Client: The target is the tRNA threonylcarbamoyladenosine biosynthesis protein TsaE from Actinomycetota, possibly a single domain of it: MAATMHTKGFSATMGCGRALAPLLAAGDVLLLSGDLGAGKTQLTKGIAEGLGVVEPITSPTFNILLVHEGRIPLYHFDLYRLDHAAQLEDLDYWATIEADGVAVVEWGDRFAEARPLDGIAVTLTIEGDDERCISLEPLGERGRELAEAWALACRGLEGVG

The starting design is a 63-residue minibinder: MRRRELKGKVILKITDDGSRALLTDPDGNKYYFNLDKEEEERKAKKLLKEFDADDIEIEYIKR

Structure prediction before any mutation:
Amino acid sequence: MAATMHTKGFSATMGCGRALAPLLAAGDVLLLSGDLGAGKTQLTKGIAEGLGVVEPITSPTFNILLVHEGRIPLYHFDLYRLDHAAQLEDLDYWATIEADGVAVVEWGDRFAEARPLDGIAVTLTIEGDDERCISLEPLGERGRELAEAWALACRGLEGVG
Amino acid sequence: MRRRELKGKVILKITDDGSRALLTDPDGNKYYFNLDKEEEERKAKKLLKEFDADDIEIEYIKR
Repeated sequence: MAATMHTKGFSATMGCGRALAPLLAAGDVLLLSGDLGAGKTQLTKGIAEGLGVVEPITSPTFNILLVHEGRIPLYHFDLYRLDHAAQLEDLDYWATIEADGVAVVEWGDRFAEARPLDGIAVTLTIEGDDERCISLEPLGERGRELAEAWALACRGLEGVG
Repeated sequence: MRRRELKGKVILKITDDGSRALLTDPDGNKYYFNLDKEEEERKAKKLLKEFDADDIEIEYIKR
């Protein structure tokens, strides 16, 4: 079942990311969609913080994949610059997302071929100056379990409705 | 640390027409450059200077 969360302020969006981090296991995939400024990087910062990543999380410019060490590895993809789905093979995309960590894939809706069997397609929508909507489309059984647990963990967080 | 797959190597994948490059550094980070753009070619060259030539493996691809 799809779920929706509403955040007010970047701190609330980051808080949702922090709440997700303890629920993540190796092989989990989050496909992030949304316009520039919708909060994809802020959500990723929250996830990284909750995983214990110590280096700063930034929006990639030339980066397609940044590898971060935390409780489990965090594979931060940004597919915006890719021209063709065949380039996913050049990146070892599938081997990476199926390995020992969690993948957060910005612009994850850019290619249908990037869509995993299990995971969450997350859409961030701008609803106001600092208001965002986080919509969860679970993919497969693990995705449904994770999305439900995430939505529950976010209930009661400051700025989340 | 997730560097053991690369063992200090840099993998540089270049399209056969020379227009695009994908660089994988020893930490597994991946960078994509459009070499038709002067700014991107300059940044790619600057990044490659951080590595010994003996550590750079070049692979040519058709994409």

What is the site like?

Consultant: It includes a target strand running from Ile64 to Val67, the loop before it with Phe62 and Asn63, another loop with Arg81 and Asp83, and a helix with Gln87, Asp90 and Leu91. The starting design has no dependable placement on the target. All structures and outcomes here are computed predictions, not laboratory measurements.

Client: What does Glu50Leu do, in the binder's helix?

Consultant: The candidate ranks about level with the start, which remains the reference. Neither docks convincingly, so there are no contacts to compare.

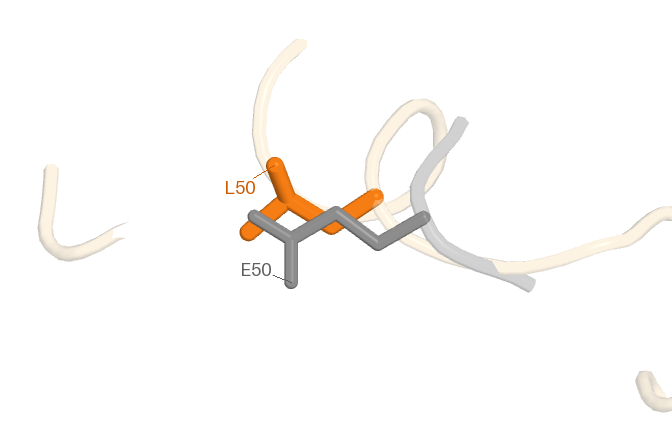
Glu50Leu, with no target residue near enough to draw; close-ups show old side chains in gray, new ones in orange and target residues in blue. Only one of the repeated predictions is pictured each time, with dashes for its possible hydrogen bonds; some don't hold up in repeat predictions, and the text doesn't count them.

Client: And Tyr31Glu, in the third strand?

Consultant: It ranks lower. An aromatic ring gives way to a charge, but with both placements uncertain, contacts cannot explain the drop.

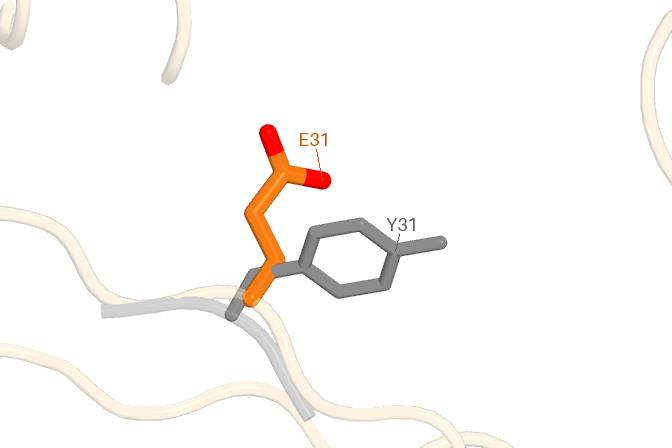
Tyr31Glu, with the old binder laid onto the new pose and no target residue in range.

Client: What about Lys43Glu, in the helix?

Consultant: This ranks higher and becomes the reference. The binder now settles into a definite position, with Glu43 against target Phe62 and its third strand paired with the target's strand. That one contact hardly explains the gain; removing a positive charge from a helix that approaches target Arg81 may contribute.

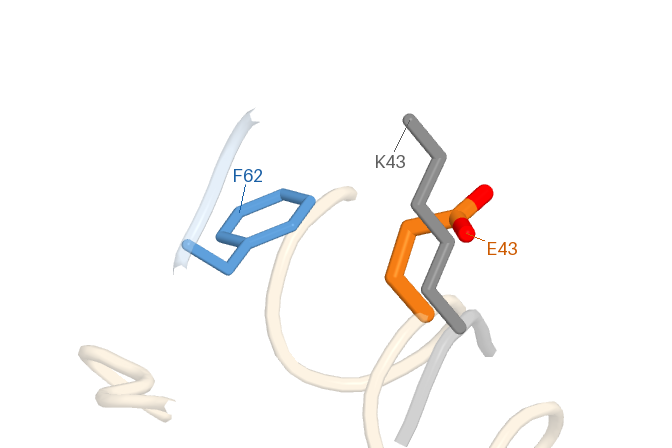
Lys43Glu beside target Phe62.

Client: Suppose Tyr31Glu, Tyr32Gln and Phe33Met come together in the third strand.

Consultant: Expect a much weaker binder, with no reliable pose. In the reference, Tyr31 rests on target Phe62 and Asn63, and Phe33 also meets Phe62. Binder Tyr32 makes backbone hydrogen bonds to target Phe62 and Arg81, lies against Ile64, and hydrogen-bonds to Asp83 and Gln87. Losing three rings probably strips away much of the buried surface, though their shares cannot be separated.

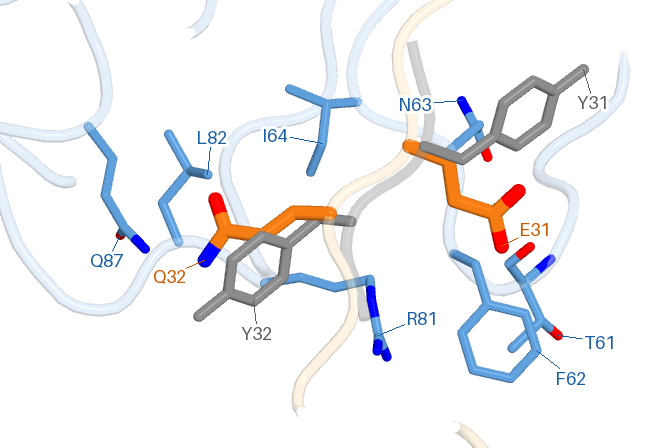
Tyr32Gln and Tyr31Glu laid onto the earlier pose, near target Phe62, Asn63, Ile64 and Arg81.

Client: How do Leu22Lys, in the second strand, and Lys30Gln, in the third, fare?

Consultant: The pair ranks far lower, and the docking becomes uncertain. Binder Leu22 normally lies against target Asp90 and Leu91. Binder Lys30 pairs its backbone with target Ile64 and Leu65 while touching Leu65 and Leu91. Either replacement could spoil the cover over this greasy patch.

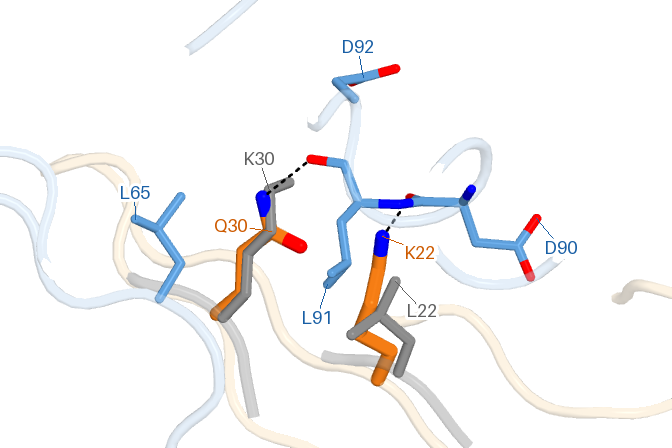
Lys30Gln and Leu22Lys near target Leu65, Asp90 and Leu91.

Client: And Asn29Ile, in the third strand?

Consultant: It is expected to hurt badly. Binder Asn29 touches target Leu66 and hydrogen-bonds to the backbone of Val67. Isoleucine's side chain cannot make that bond, and the model no longer places the binder with confidence. I infer that the asparagine fastens this end of the strand pairing.

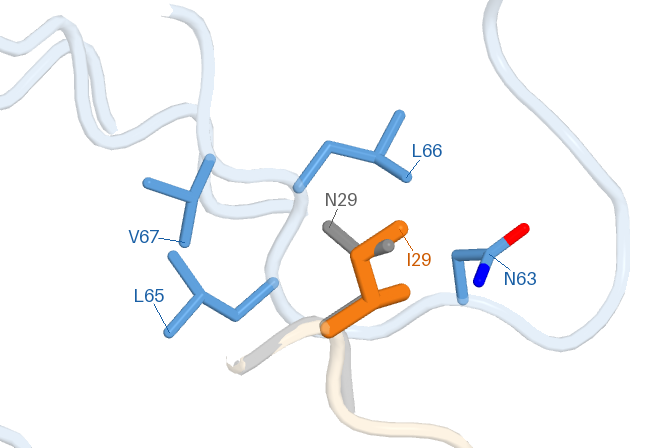
Asn29Ile near target Leu66 and Val67.

Client: What happens with Tyr32Asn?

Consultant: That ranks much lower too, with no trustworthy pose. Asparagine is short and polar, so it probably cannot replace the nonpolar surface that binder Tyr32 presents to target Ile64.

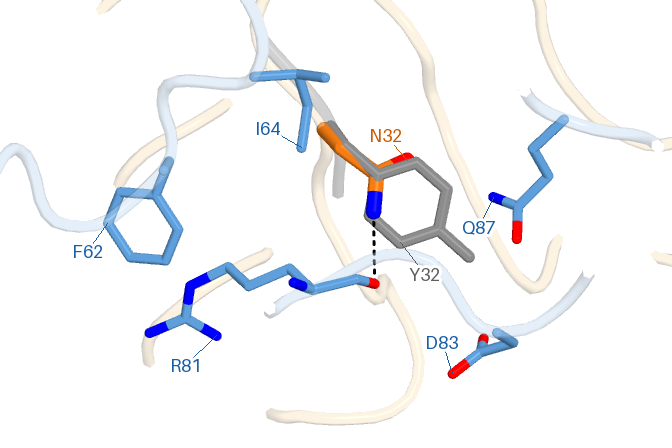
Tyr32Asn among target Phe62, Ile64, Arg81, Asp83 and Gln87.

Client: How about Lys30Ile?

Consultant: It is expected to help, and it joins Glu43 in the reference. Ile30 keeps the backbone bonds to target Ile64 and Leu65 and the contacts with Leu65 and Leu91. The partners are unchanged, but a branched, nonpolar side chain plausibly suits both the strand and those leucines better than lysine. Binder Arg63 also gains a salt bridge to target Asp90.

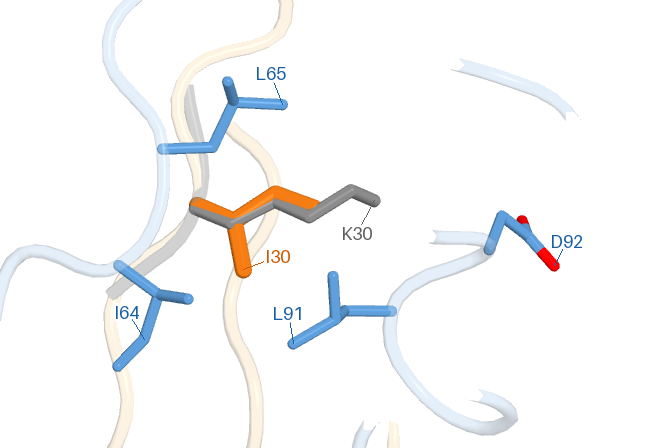
Lys30Ile beside target Ile64, Leu65 and Leu91.

Client: Take Ile30Gly with Glu40Tyr in the helix and Ile61Leu in the fourth strand.

Consultant: This candidate ranks far lower and has no settled placement. Glycine removes the side chain covering target Leu65 and Leu91, and tyrosine cannot keep binder Glu40's salt bridge to target Arg81. Binder Ile61, which touches target Asp90, changes more gently. The first two are likelier causes, but none is isolated.

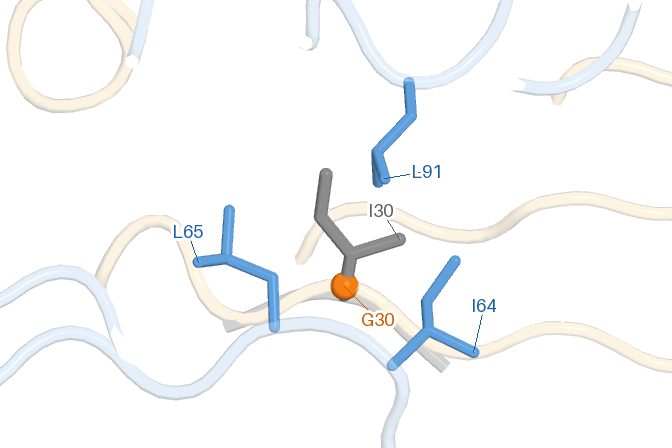
Ile30Gly near target Ile64, Leu65 and Leu91.

Client: What does Tyr32Val give?

Consultant: A weaker binder is expected. Val32 keeps the backbone bonds to target Phe62 and Arg81 and still touches Ile64, but the hydrogen bond to Asp83 goes. Binder Leu22 also leaves target Asp90 and Leu91, and binder Arg63 loses its salt bridge. Valine may be too small to fill the space, letting the binder shift.

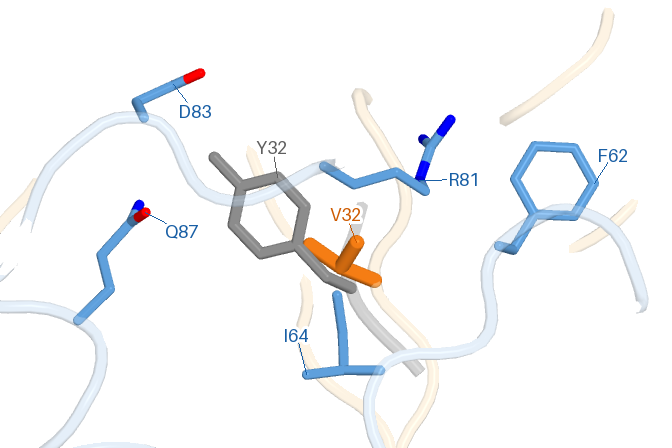
Tyr32Val near target Ile64, Arg81 and Asp83.

Client: And the loop replacement Asp27Asn with Ile30Lys and Tyr32Trp?

Consultant: Together they rank lower. Binder residue 27 only grazes target Val67 either way, and Lys30 undoes an earlier gain. Trp32 keeps its backbone bonds and reaches target Gln87, but makes no bond to Asp83. Binder Lys13 also loses its hydrogen bond to the backbone of target Asp90. With lysine back at 30, we cannot judge the tryptophan separately.

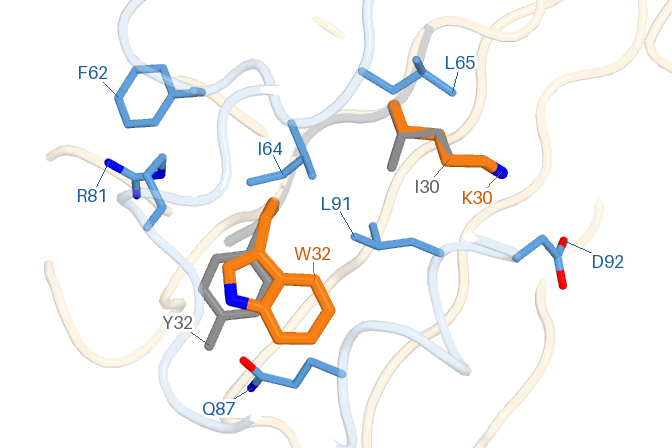
Tyr32Trp and Ile30Lys near target Ile64, Leu65, Gln87 and Leu91.

Client: What of Met1Tyr, at the amino terminus, with Lys13Ser in the first strand?

Consultant: They are expected to hurt. Binder residue 1 has no lasting contact before or after, while Ser13 drops the lysine's bond to the backbone of target Asp90. That suggests the reach of Lys13 matters, though the tyrosine could contribute.

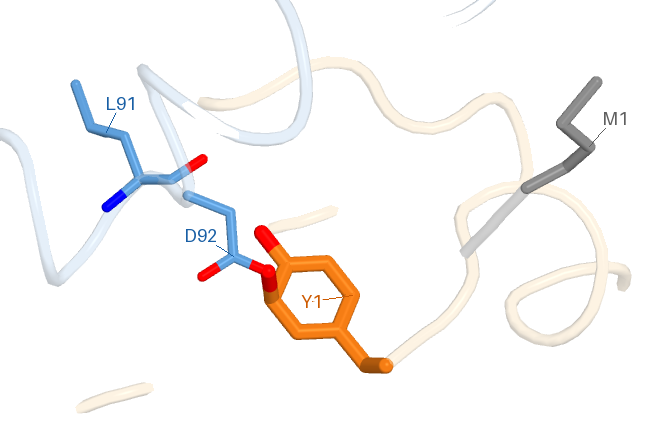
Met1Tyr near target Leu91 and Asp92, with the old binder laid onto the new pose.

Client: And Lys13Glu with Tyr32Trp?

Consultant: The candidate ranks much lower. Glu13 merely brushes target Asp90, whose like charge may repel it, and binder Ile61 loses that residue too. Trp32 retains target Phe62 and Ile64 but has no bonds to Arg81 or Asp83. Two parts of the interface loosen, and either replacement could be responsible.

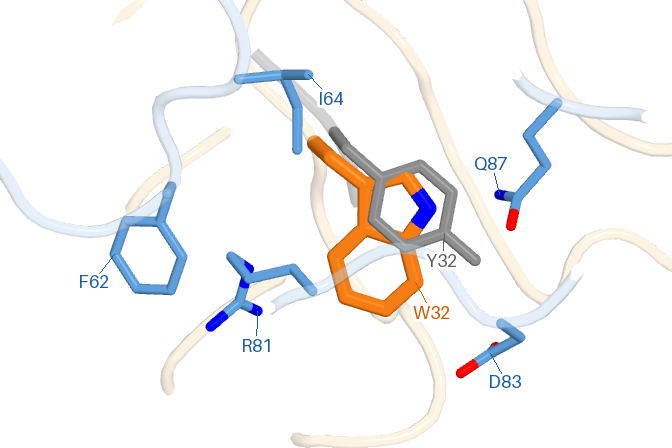
Tyr32Trp near target Phe62, Ile64, Arg81 and Asp83.

Client: How do Phe33Tyr and Glu40Lys compare with the reference?

Consultant: They are expected to make a far weaker binder. Both positions lose target Phe62, as does binder Tyr31. The salt bridge to target Arg81 disappears, along with binder Tyr32's bonds to Arg81 and Asp83. Putting a positive charge opposite arginine is a plausible cause, but the added hydroxyl at 33 may also interfere.

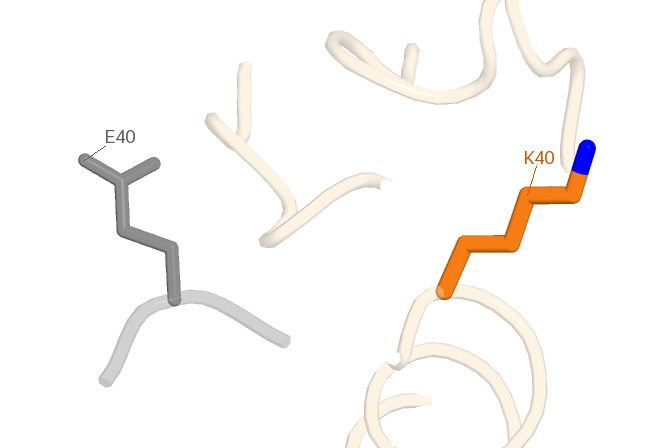
Glu40Lys, with the old binder laid onto the new pose and no target residue in range.

Client: What about Met1Ala with Glu43Trp?

Consultant: The ranking is essentially unchanged, so the reference stays. Trp43 meets target Phe62 as the glutamate does, which suggests that position needs no negative charge. The binder's first few residues pick up target Tyr75, Thr96, Ala99 and Asp100, while binder Arg63 loses its salt bridge. Extra contacts do not always bring a predicted gain.

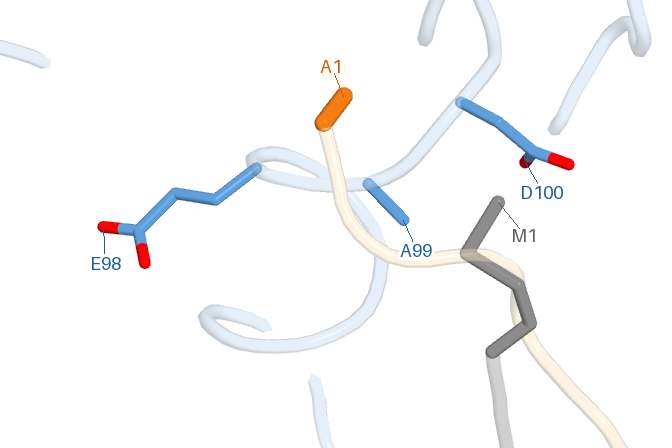
Met1Ala near target Glu98, Ala99 and Asp100, with the old binder laid onto the new pose.

Client: And Tyr31Phe with Glu39Tyr, in the helix?

Consultant: This ranks higher, and both enter the reference. Phe31 keeps target Phe62 and Asn63 and adds Leu66. Binder Glu39 makes no regular contact, whereas Tyr39 leans on target Phe62. Enclosing that ring more fully may explain the gain, although the credit belongs to the pair.

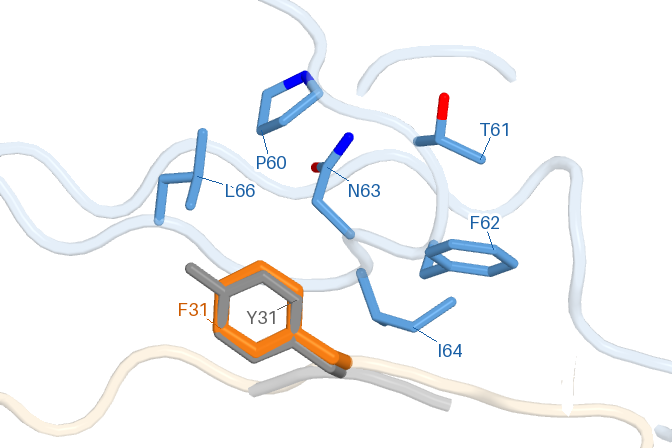
Tyr31Phe near target Phe62, Asn63 and Leu66.

Client: What comes of Asp27Asn, Tyr32Leu and another loop replacement, Asp55Asn?

Consultant: A stronger binder is expected, and all three are carried forward. Leu32 preserves the backbone bonds to target Phe62 and Arg81 and the contact with Ile64. It gives up the bond to Asp83, which is therefore dispensable here, and binder Phe31 loses target Leu66. Binder Asn27 still just skims target Val67, and Asn55 stays clear of the interface. The contacts do not explain the gain; leucine's fit or the removal of two negative charges could.

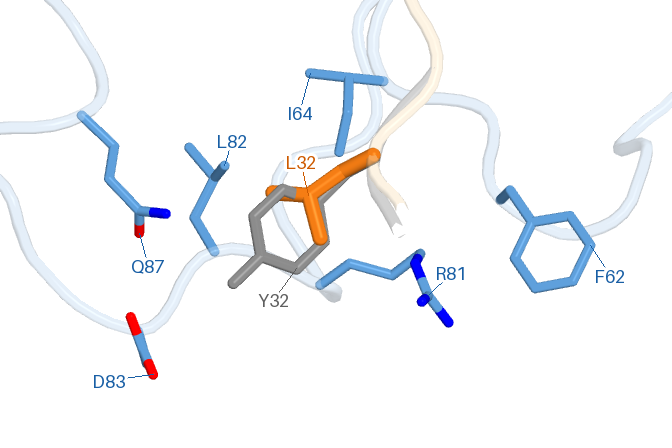
Tyr32Leu near target Phe62, Ile64, Arg81 and Asp83.

Client: And Met1Leu with Leu6Ile, both in the opening loop?

Consultant: They rank about the same, and neither is kept. Binder Met1 only flicks target Asp92, and neither new residue holds a contact, so little change is unsurprising.

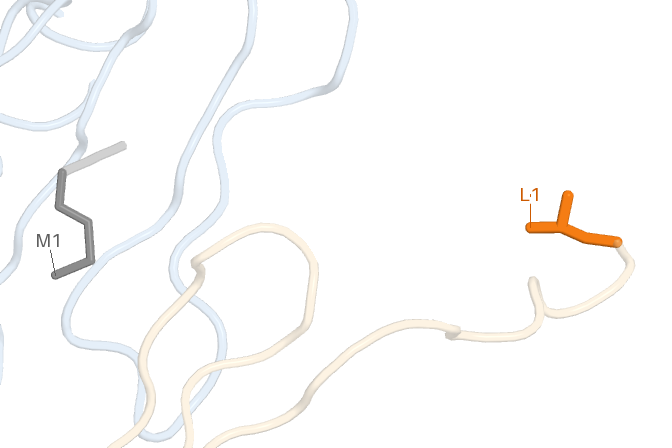
Met1Leu, with the old binder laid onto the new pose and no target residue in range.

Client: Which design is best overall?

Consultant: The one with Asp27Asn, Lys30Ile, Tyr31Phe, Tyr32Leu, Glu39Tyr, Lys43Glu and Asp55Asn. It ranks far higher than the start, and its interface is predicted with confidence.

Its sequence is: MRRRELKGKVILKITDDGSRALLTDPNGNIFLFNLDKEYEEREAKKLLKEFDADNIEIEYIKR

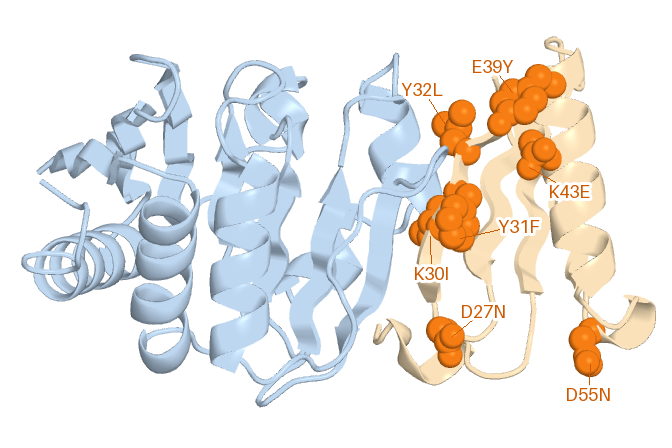
The final complex, with the target pale blue, the binder pale orange and side chains that differ from the start as orange spheres.

Client: So what does this target want from a binder?

Consultant: The predictions favor a strand, binder residues 29 to 33, paired along target Phe62 to Val67. Position 29 suits asparagine, for its bond to the target backbone. Position 30 favors isoleucine, covering target Leu65 and Leu91 with help from binder Leu22. Position 32 favors a fairly large, mostly nonpolar side chain, such as leucine or tyrosine, against target Ile64.

Around target Phe62, the best design has aromatic rings at binder positions 31, 33 and 39, while 43 appears to accept glutamate or tryptophan. Binder Glu40 pairs with target Arg81, and binder Lys13 reaches the backbone of target Asp90. At the edges, binder Arg3 contacts target Tyr75 and Thr96, and binder Arg4 and Arg20 form salt bridges with target Asp100 and Asp83, though none of these three is varied.

The predictions argue against isoleucine at 29, glutamate at 31, asparagine or valine at 32, and lysine at 43. Less certainly, since they come in combinations, they also disfavor glycine at 30, lysine at 22 and reversed charges at 13 or 40.